The target is a KH type-2 domain-containing protein from unclassified Candidatus Pelagibacter: MSKSKFFAEITREAIFRFTNQEIPYQTNVITQKVIRTKSVKIYQNLVVKNKNQQRIIIGKSGKMLKLIGQYSRKQLEEILKSKVHLFLNVIVGN

Our starting nanobody, numbered sequentially along its chain, is: DVQLQASGGGSVQAGGSLRLSCVASQNNLSEYALGWYRQVPGSQRERVALIFDDTTDYAGSVEGRFTISRDNAKNSIYLQMNNLKPEDSAVYYCRALRGGIYWGQGTQVTVSS

A model of the two together, with the target as the first chain:
Amino acid sequence: MSKSKFFAEITREAIFRFTNQEIPYQTNVITQKVIRTKSVKIYQNLVVKNKNQQRIIIGKSGKMLKLIGQYSRKQLEEILKSKVHLFLNVIVGN
Amino acid sequence: DVQLQASGGGSVQAGGSLRLSCVASQNNLSEYALGWYRQVPGSQRERVALIFDDTTDYAGSVEGRFTISRDNAKNSIYLQMNNLKPEDSAVYYCRALRGGIYWGQGTQVTVSS
Repeated sequence: MSKSKFFAEITREAIFRFTNQEIPYQTNVITQKVIRTKSVKIYQNLVVKNKNQQRIIIGKSGKMLKLIGQYSRKQLEEILKSKVHLFLNVIVGN
Repeated sequence: DVQLQASGGGSVQAGGSLRLSCVASQNNLSEYALGWYRQVPGSQRERVALIFDDTTDYAGSVEGRFTISRDNAKNSIYLQMNNLKPEDSAVYYCRALRGGIYWGQGTQVTVSS
């Protein structure tokens, strides 16, 4: 498994743990860019089926997305033994 | 792992309030994503409230009525439930998440009309 796919699976697991029903199975996580300096910057797109699912993953005032990102970042930091900056964008796709 | 013990359930009339408590076996609760879930017989457990760091999220059906909080010194999380409705009747479970999932035993909440 590539490092890009591994990082995406960590975030996909966070989505699974914080959402329910069909959301985890219908969301694709794609690592777009990784920049490694003293810290690791990881950019990911969360591709959802429709705008309703986008609203659910973002949550009221962005709170659900913040929970997902905070948890995923923490898991990535533990695995990578480095400070991680995780940037998530939720887009509607196929 | 972490063992969780939930308490504070009971019977109350609609419009009333209850406070649920969940005590963890270990003092590292701040490292976990924590939450309250509920279940009626024959249904899946549904998310009620989540907290990680200082960020919270609530199910729409309880927004504005329920409040999740954490007291790391007491190794506990709480769910303050106000303006209770019969639809809130369920077994409530606390959950701790850090890689693995850890559930408490349920506590019954029954709201009569």

Every structure and every shift in binding here comes from computation, with nothing measured.

## Mutant 1

We begin in the binder's CDR2 with Asp57→Ala, which is predicted to be strongly deleterious. The aspartate lies against the target's helical residues Met64 and Leu67, and with alanine the nanobody can no longer be placed reliably. Trimming the side chain may remove support that this starting interface needs.

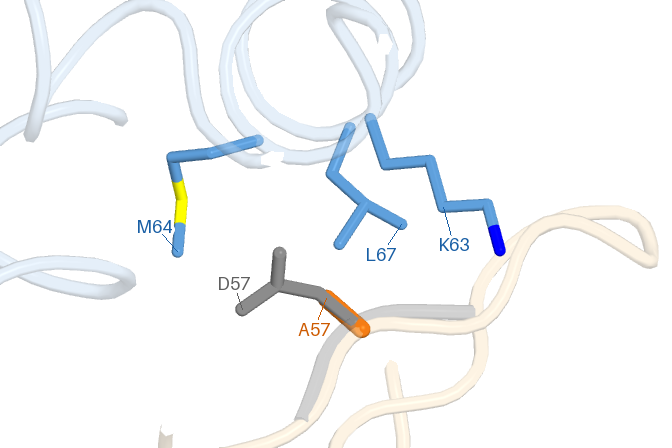
Asp57→Ala is overlaid on the baseline pose, with the old side chain in gray, the new one in orange, and target Lys63, Met64 and Leu67 in blue. Here and below, any dashes link polar atoms that lie close in one sampled model; the text goes by what most predictions agree on, which may be fewer bonds.

## Mutant 2

Leu97→Asp, in CDR3, ranks far lower than the baseline, still our starting design. The leucine nestles against target Arg17, Phe18 and Tyr71, while the mutant has no dependable binding geometry. A carboxylate might look attractive near an arginine, but burying it beside aromatic rings probably costs more than that pairing could repay.

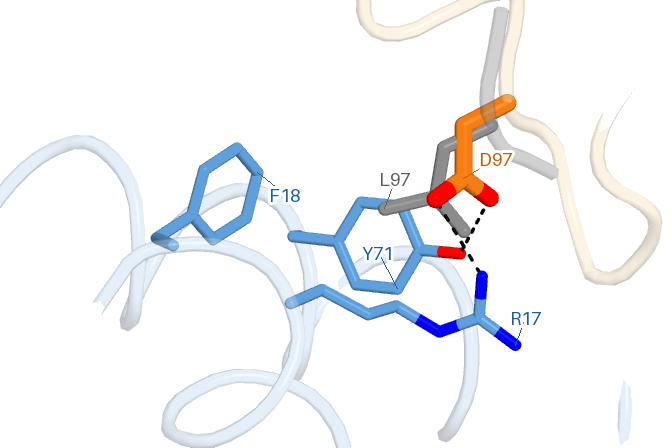
Leu97→Asp is shown with target Arg17, Phe18 and Tyr71.

## Mutant 3

Back in CDR2, Asp57→Met is predicted to be highly deleterious. Methionine seems a natural partner for the aspartate's neighbours on the target, Met64 and Leu67, yet no convincing complex emerges. Apparently, hydrophobic character alone is not enough here.

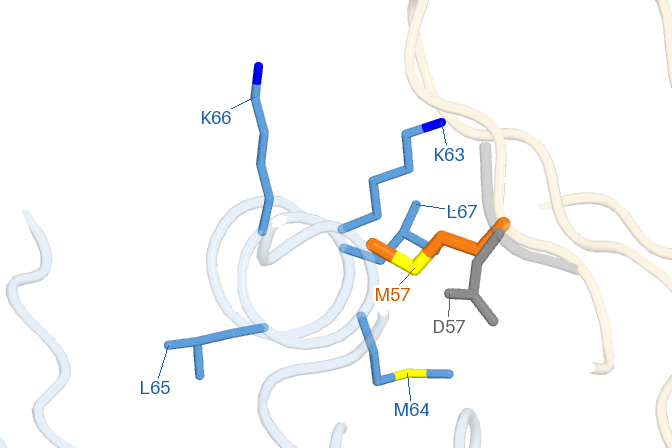
Asp57→Met is superimposed on the baseline pose beside target Lys63, Met64, Leu65, Lys66 and Leu67.

## Mutant 4

With Ile101→His in CDR3, the design ranks much lower. Isoleucine rests against target Arg17, whereas histidine leaves the binder's placement uncertain. Arginine has a hydrocarbon stalk beneath its charged tip, and an aliphatic partner may suit that stalk better than a polar ring does.

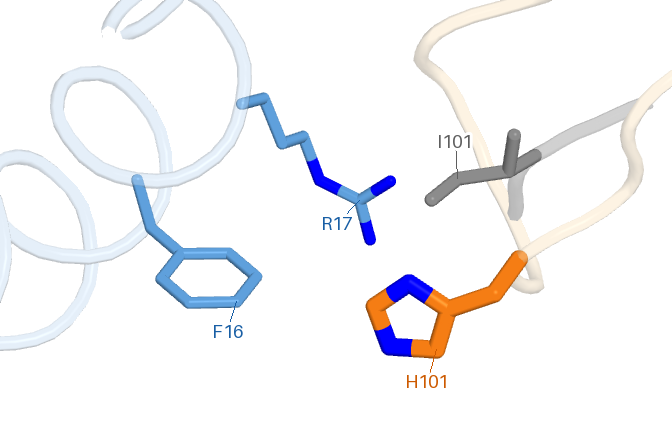
Ile101→His appears beside target Phe16 and Arg17.

## Mutant 5

Leu50→Phe, in CDR2, is predicted to be strongly deleterious. Leucine meets target Phe18 and Leu67, and the mutant gives no trustworthy arrangement to compare. Both side chains are hydrophobic, so the difficulty may be fitting a larger, flat ring into these particular surroundings.

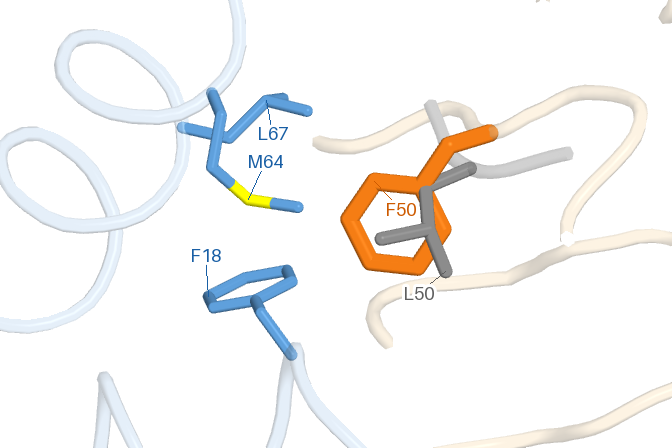
Leu50→Phe is drawn with target Phe18, Met64 and Leu67.

## Mutant 6

The CDR2 combination Phe52→Met/Asp53→Gly/Thr55→Tyr ranks far lower. In the baseline, Phe52 lies against target Gln70, Tyr71 and Lys74, and Asp53 only grazes target Gln70 and Arg73. Thr55 sits among target Lys63, Lys66 and Leu67 and hydrogen-bonds to Gln70.

The mutant's position on the target is unresolved. Losing a ring, loosening the backbone or crowding the threonine's site could each contribute, and we cannot separate them.

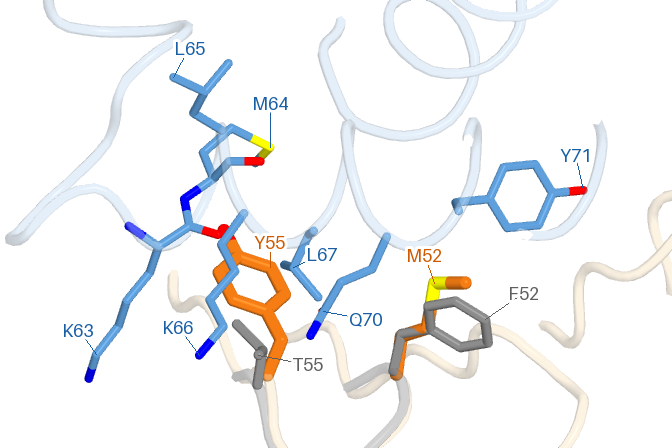
Phe52→Met/Thr55→Tyr is overlaid on the baseline pose with target Lys63, Met64, Leu65, Lys66, Leu67, Gln70 and Tyr71.

## Mutant 7

Turning to CDR1, Ala33→Phe is predicted to be beneficial. Alanine touches target Phe18 and Tyr71. Phenylalanine keeps those partners and also reaches Gln70 and Lys74, which suggests that it fills spare room beside the target's aromatic rings.

The interface adjusts around it. Binder Gly99 gains a backbone hydrogen bond to target Arg17. Meanwhile, binder Phe52 loses contact with Tyr71, binder Asp57 with Leu67, and binder Thr55 gives up its hydrogen bond to Gln70. We carry Phe33 forward in the new baseline.

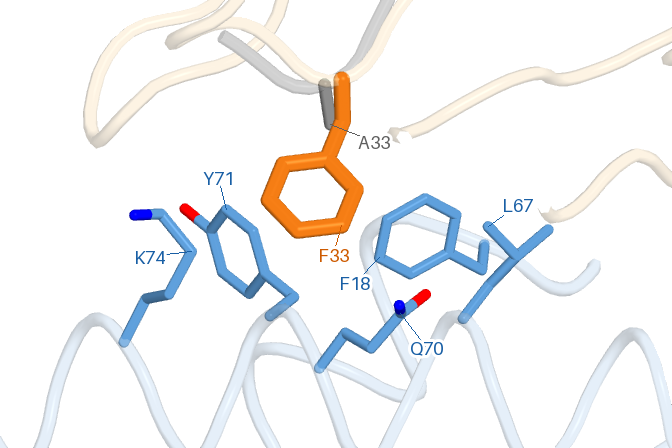
Ala33→Phe is shown among target Phe18, Leu67, Gln70, Tyr71 and Lys74.

## Mutant 8

Asp57→Trp, in CDR2, is predicted to be roughly neutral. The aspartate now touches only Met64 on the target, and tryptophan adds Lys63. The binder's framework residue Arg47 leaves Met64 to lie against target Phe18 and Thr19, hydrogen-bonding to the Phe18 backbone, while binder Thr55 loses touch with Lys63. The gains and losses may simply cancel, and the baseline keeps Asp57.

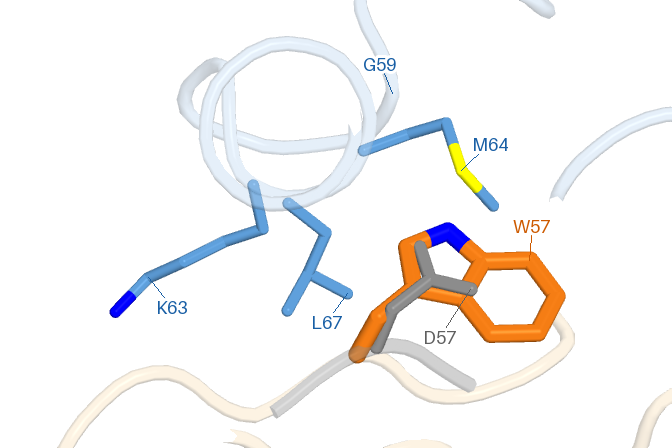
Asp57→Trp appears with target Gly59, Lys63, Met64 and Leu67.

## Mutant 9

Leu50→Phe, now with Phe33 in the binder, ranks lower than the baseline. The ring retains leucine's contacts with target Phe18 and Leu67 and adds Met64, but binder Gly99 loses its backbone hydrogen bond to target Arg17. Extra bulk in CDR2 may therefore disturb how CDR3 sits. Leucine stays.

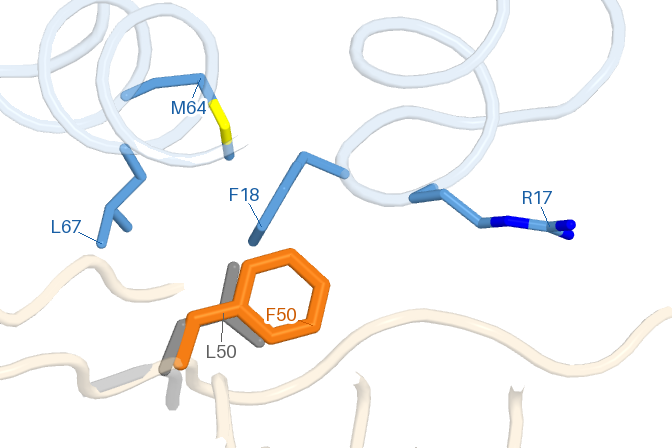
Leu50→Phe is seen beside target Arg17, Phe18, Met64 and Leu67.

## Mutant 10

The CDR2 change Phe52→Leu is predicted to be highly deleterious. Phenylalanine lies along target Gln70 and Lys74, and with leucine there is no reliable model of the complex. A broad ring plausibly covers these long polar side chains in a way that a smaller, branched group cannot.

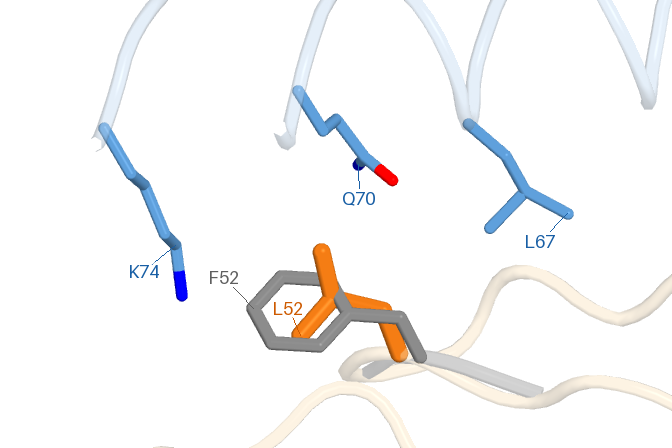
Phe52→Leu is drawn with target Leu67, Gln70 and Lys74.

## Mutant 11

Phe33→Tyr, in CDR1, ranks far lower. The phenylalanine is surrounded by target Phe18, Gln70, Tyr71 and Lys74, and adding just a hydroxyl leaves the binding mode uncertain. That oxygen may lack either room or a hydrogen-bond partner, so the site seems to prefer an unsubstituted ring.

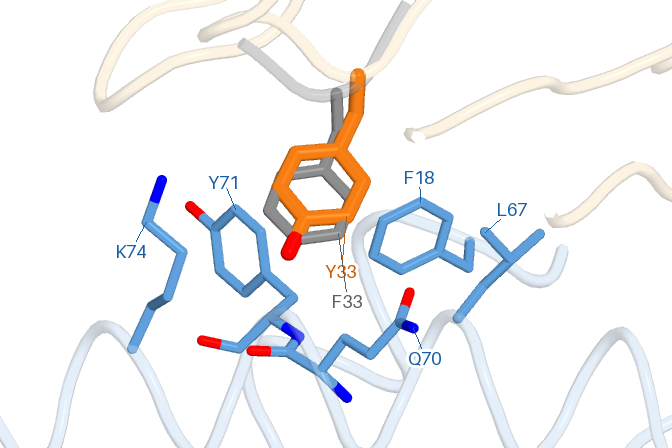
Phe33→Tyr is shown among target Phe18, Leu67, Gln70, Tyr71 and Lys74.

## Mutant 12

Also in CDR1, Leu29→Ile ranks higher. Neither side chain makes a lasting contact with the target, so the contacts do not explain the result. Branching closer to the backbone might influence the loop's shape, but that is conjecture. Ile29 joins Phe33 in the baseline.

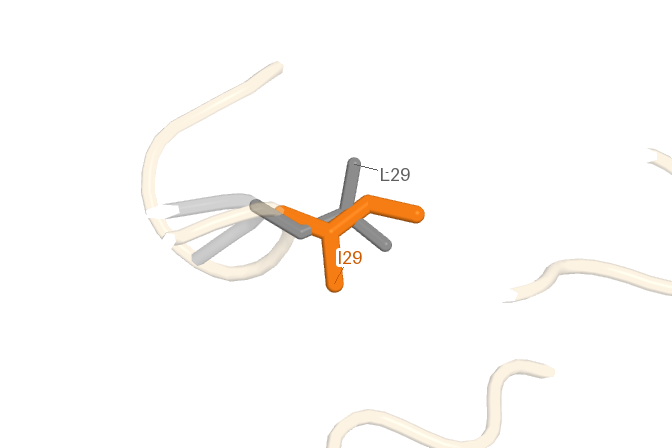
Leu29→Ile is shown with no target residue near enough to draw.

## Mutant 13

On the baseline carrying Ile29 and Phe33, Leu50→Phe is predicted to be strongly deleterious. Here leucine already reaches target Phe18, Met64 and Leu67, and phenylalanine meets exactly the same residues. The ring brings bulk without a new partner, although the contacts alone do not account for so large a drop.

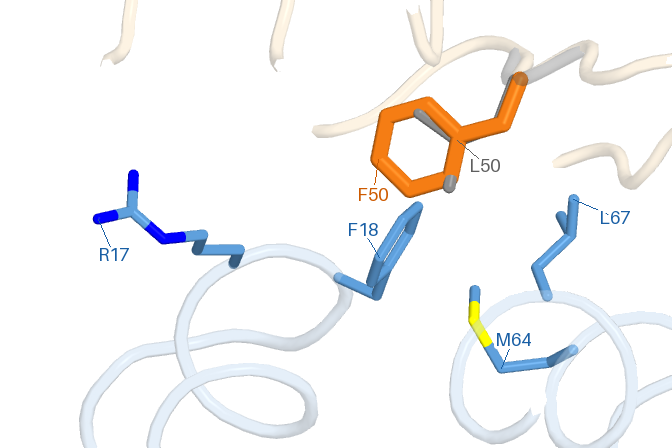
Leu50→Phe appears with target Arg17, Phe18, Met64 and Leu67.

## Mutant 14

Phe33→Tyr/Leu50→Asp/Thr55→Arg, spanning CDR1 and CDR2, ranks much lower. The original residues all touch target Leu67. On the target, Phe33 also meets Phe18, Gln70, Tyr71 and Lys74; Leu50 meets Phe18 and Met64; and Thr55 meets Lys63 and Lys66.

The mutant cannot be placed with any certainty. Tyr33 is already unfavourable alone, aspartate brings charge to a hydrophobic patch, and arginine may be repelled by the lysines, but their individual shares are unknown.

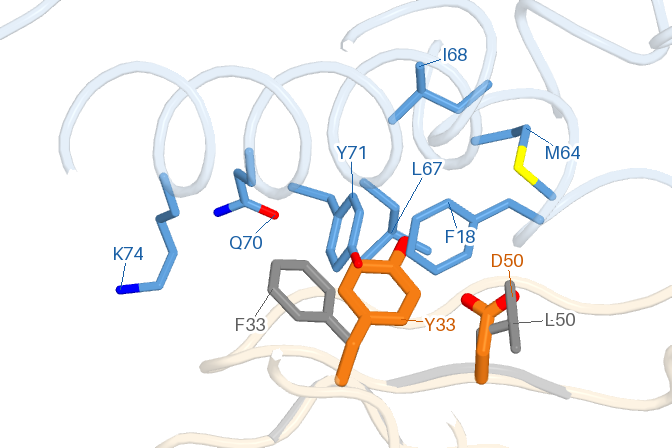
Phe33→Tyr/Leu50→Asp is superimposed on the baseline pose with target Phe18, Met64, Leu67, Ile68, Gln70, Tyr71 and Lys74.

## Mutant 15

Thr55→Gln, in CDR2, is predicted to be highly deleterious. Threonine fits against target Lys63, Lys66 and Leu67, while glutamine yields no well-defined complex. Both are polar and uncharged, which suggests that threonine's compact, branched shape matters against this helix.

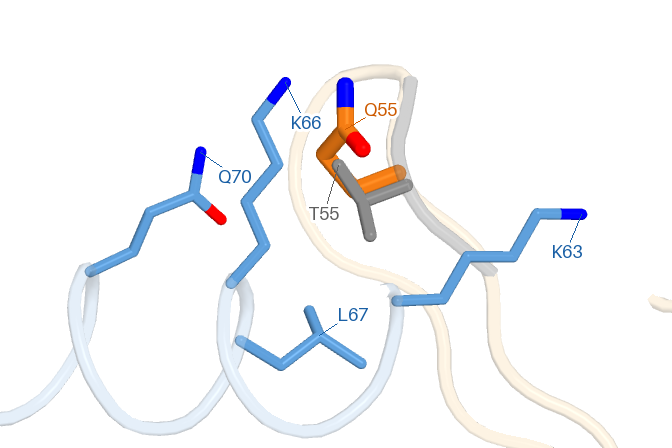
Thr55→Gln is drawn beside target Lys63, Lys66, Leu67 and Gln70.

## Mutant 16

At the same position, Thr55→Ser ranks far lower. Serine still touches target Lys66 and Leu67 and even forms hydrogen bonds to Lys66 and Gln70, but it loses Lys63. Threonine's methyl group may supply packing or local rigidity that these hydrogen bonds, which compete with water, cannot replace.

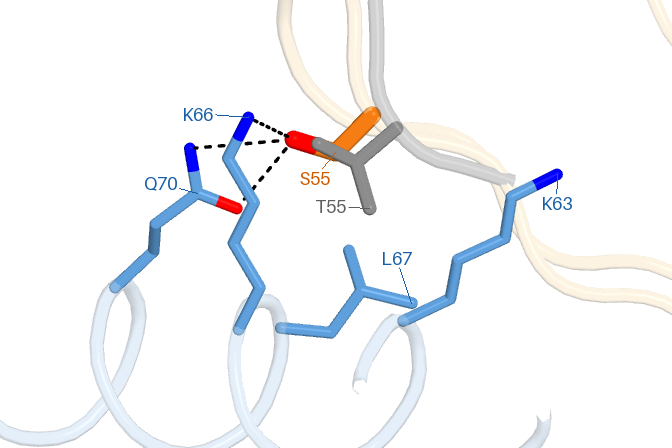
Thr55→Ser is shown with target Lys63, Lys66, Leu67 and Gln70.

## Mutant 17

Ser30→Thr/Leu50→Phe/Asp57→Trp, across CDR1 and CDR2, is predicted to be beneficial. Position 30 has no persistent target contact before or after. Phe50 keeps leucine's partners, target Phe18, Met64 and Leu67, and Trp57 adds target Lys63 to the existing Met64 contact. Binder Arg47 again leaves Met64, touching target Thr19 and hydrogen-bonding to the Phe18 backbone.

Recall that, singly and on the baselines tested, Phe50 ranks lower and Trp57 is about neutral. Perhaps the rings accommodate each other around Met64, or Thr30 helps indirectly. No mutant isolates the cause, and all three changes enter the baseline.

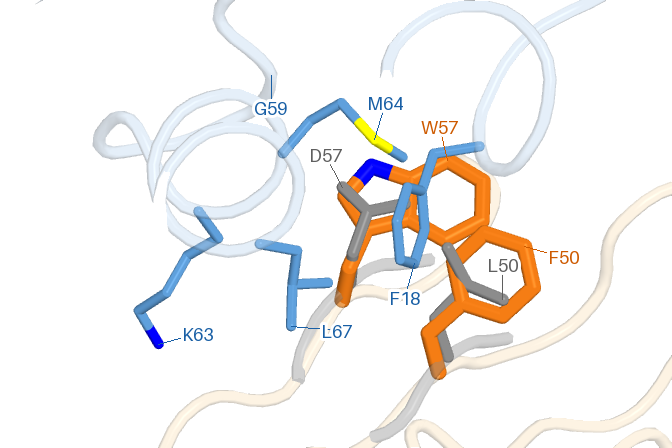
Leu50→Phe/Asp57→Trp appears with target Phe18, Gly59, Lys63, Met64 and Leu67.

## Mutant 18

With Trp57→Ala in CDR2, the design ranks lower. Alanine still touches target Lys63 and Met64, but contacts shift elsewhere. Binder Arg47 loses its hydrogen bond to the Phe18 backbone, binder Phe50 parts from Leu67, and binder Glu63 loses its salt bridge to target Lys60.

A new hydrogen bond from binder Tyr37 to the backbone of target Arg17 apparently does not compensate. The tryptophan's bulk may help position its neighbours, and it stays.

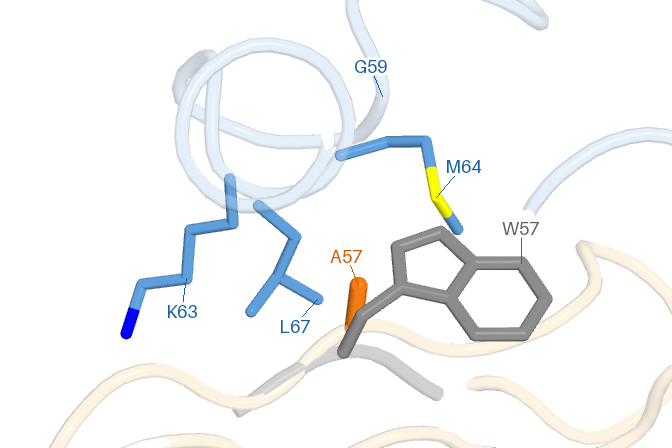
Trp57→Ala is seen beside target Gly59, Lys63, Met64 and Leu67.

## Mutant 19

Phe33→Ala/Arg95→Asp/Leu97→Ile, in CDR1 and CDR3, is predicted to be strongly deleterious. In the baseline, Phe33 meets target Phe18, Gln70, Tyr71 and Lys74, Arg95 hydrogen-bonds to the backbone of target Arg17, and Leu97 rests against target Arg17, Phe18 and Tyr71.

The mutant has no credible placement. It removes a ring, replaces a hydrogen-bond donor with an acceptor and reshapes a hydrophobic contact all at once, so we cannot assign the drop to one change.

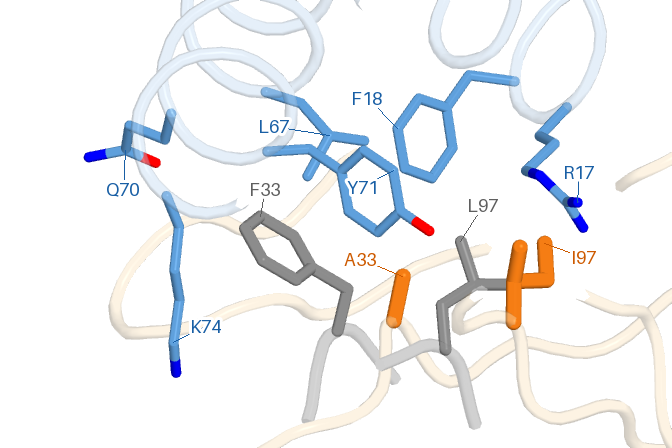
Phe33→Ala/Leu97→Ile is drawn with target Arg17, Phe18, Leu67, Gln70, Tyr71 and Lys74.

## What the target asks of a binder

The best design overall is mutant 17, which carries Leu29→Ile/Ser30→Thr/Ala33→Phe/Leu50→Phe/Asp57→Trp. It ranks far higher than the start, and its interface is predicted with confidence.

Its sequence is: DVQLQASGGGSVQAGGSLRLSCVASQNNITEYFLGWYRQVPGSQRERVAFIFDDTTWYAGSVEGRFTISRDNAKNSIYLQMNNLKPEDSAVYYCRALRGGIYWGQGTQVTVSS

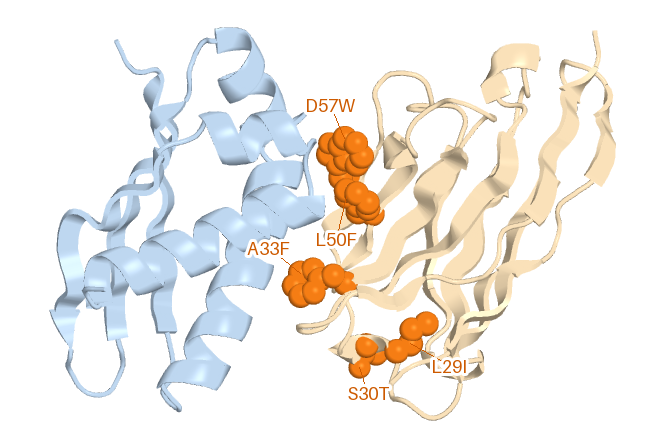
The whole final complex shows the target in pale blue and the binder in pale orange, with side chains that differ from the start as orange spheres.

The predictions favor a hydrophobic centre over target Phe18, Met64, Leu67 and Tyr71. In the binder, that means phenylalanine at 33, leucine at 97 and a nonpolar residue at 50. Leucine is preferred there until phenylalanine arrives together with Thr30 and Trp57, and in that setting the large ring at 57 outranks alanine.

Around this centre, they favor the binder's aromatic Phe52 against target Gln70 and Lys74, its compact Thr55 against Lys66 and Leu67, and its aliphatic Ile101 against Arg17. Away from the interface, isoleucine is preferred to leucine at 29.

The final model also has polar anchors, none tested alone. Binder Arg47 and Arg95 hydrogen-bond to the target backbone at Phe18 and Arg17 respectively, the backbone of binder Gly99 bonds to target Arg17 and Tyr71, and binder Glu63 pairs with target Lys60.

The predictions argue against putting charge in the hydrophobic centre, a hydroxyl on the ring at 33, leucine at 52, serine or glutamine at 55, alanine or methionine at 57, and histidine at 101. They favor close fit over simply adding contacts, and whether a side chain fits can depend on the changes that accompany it.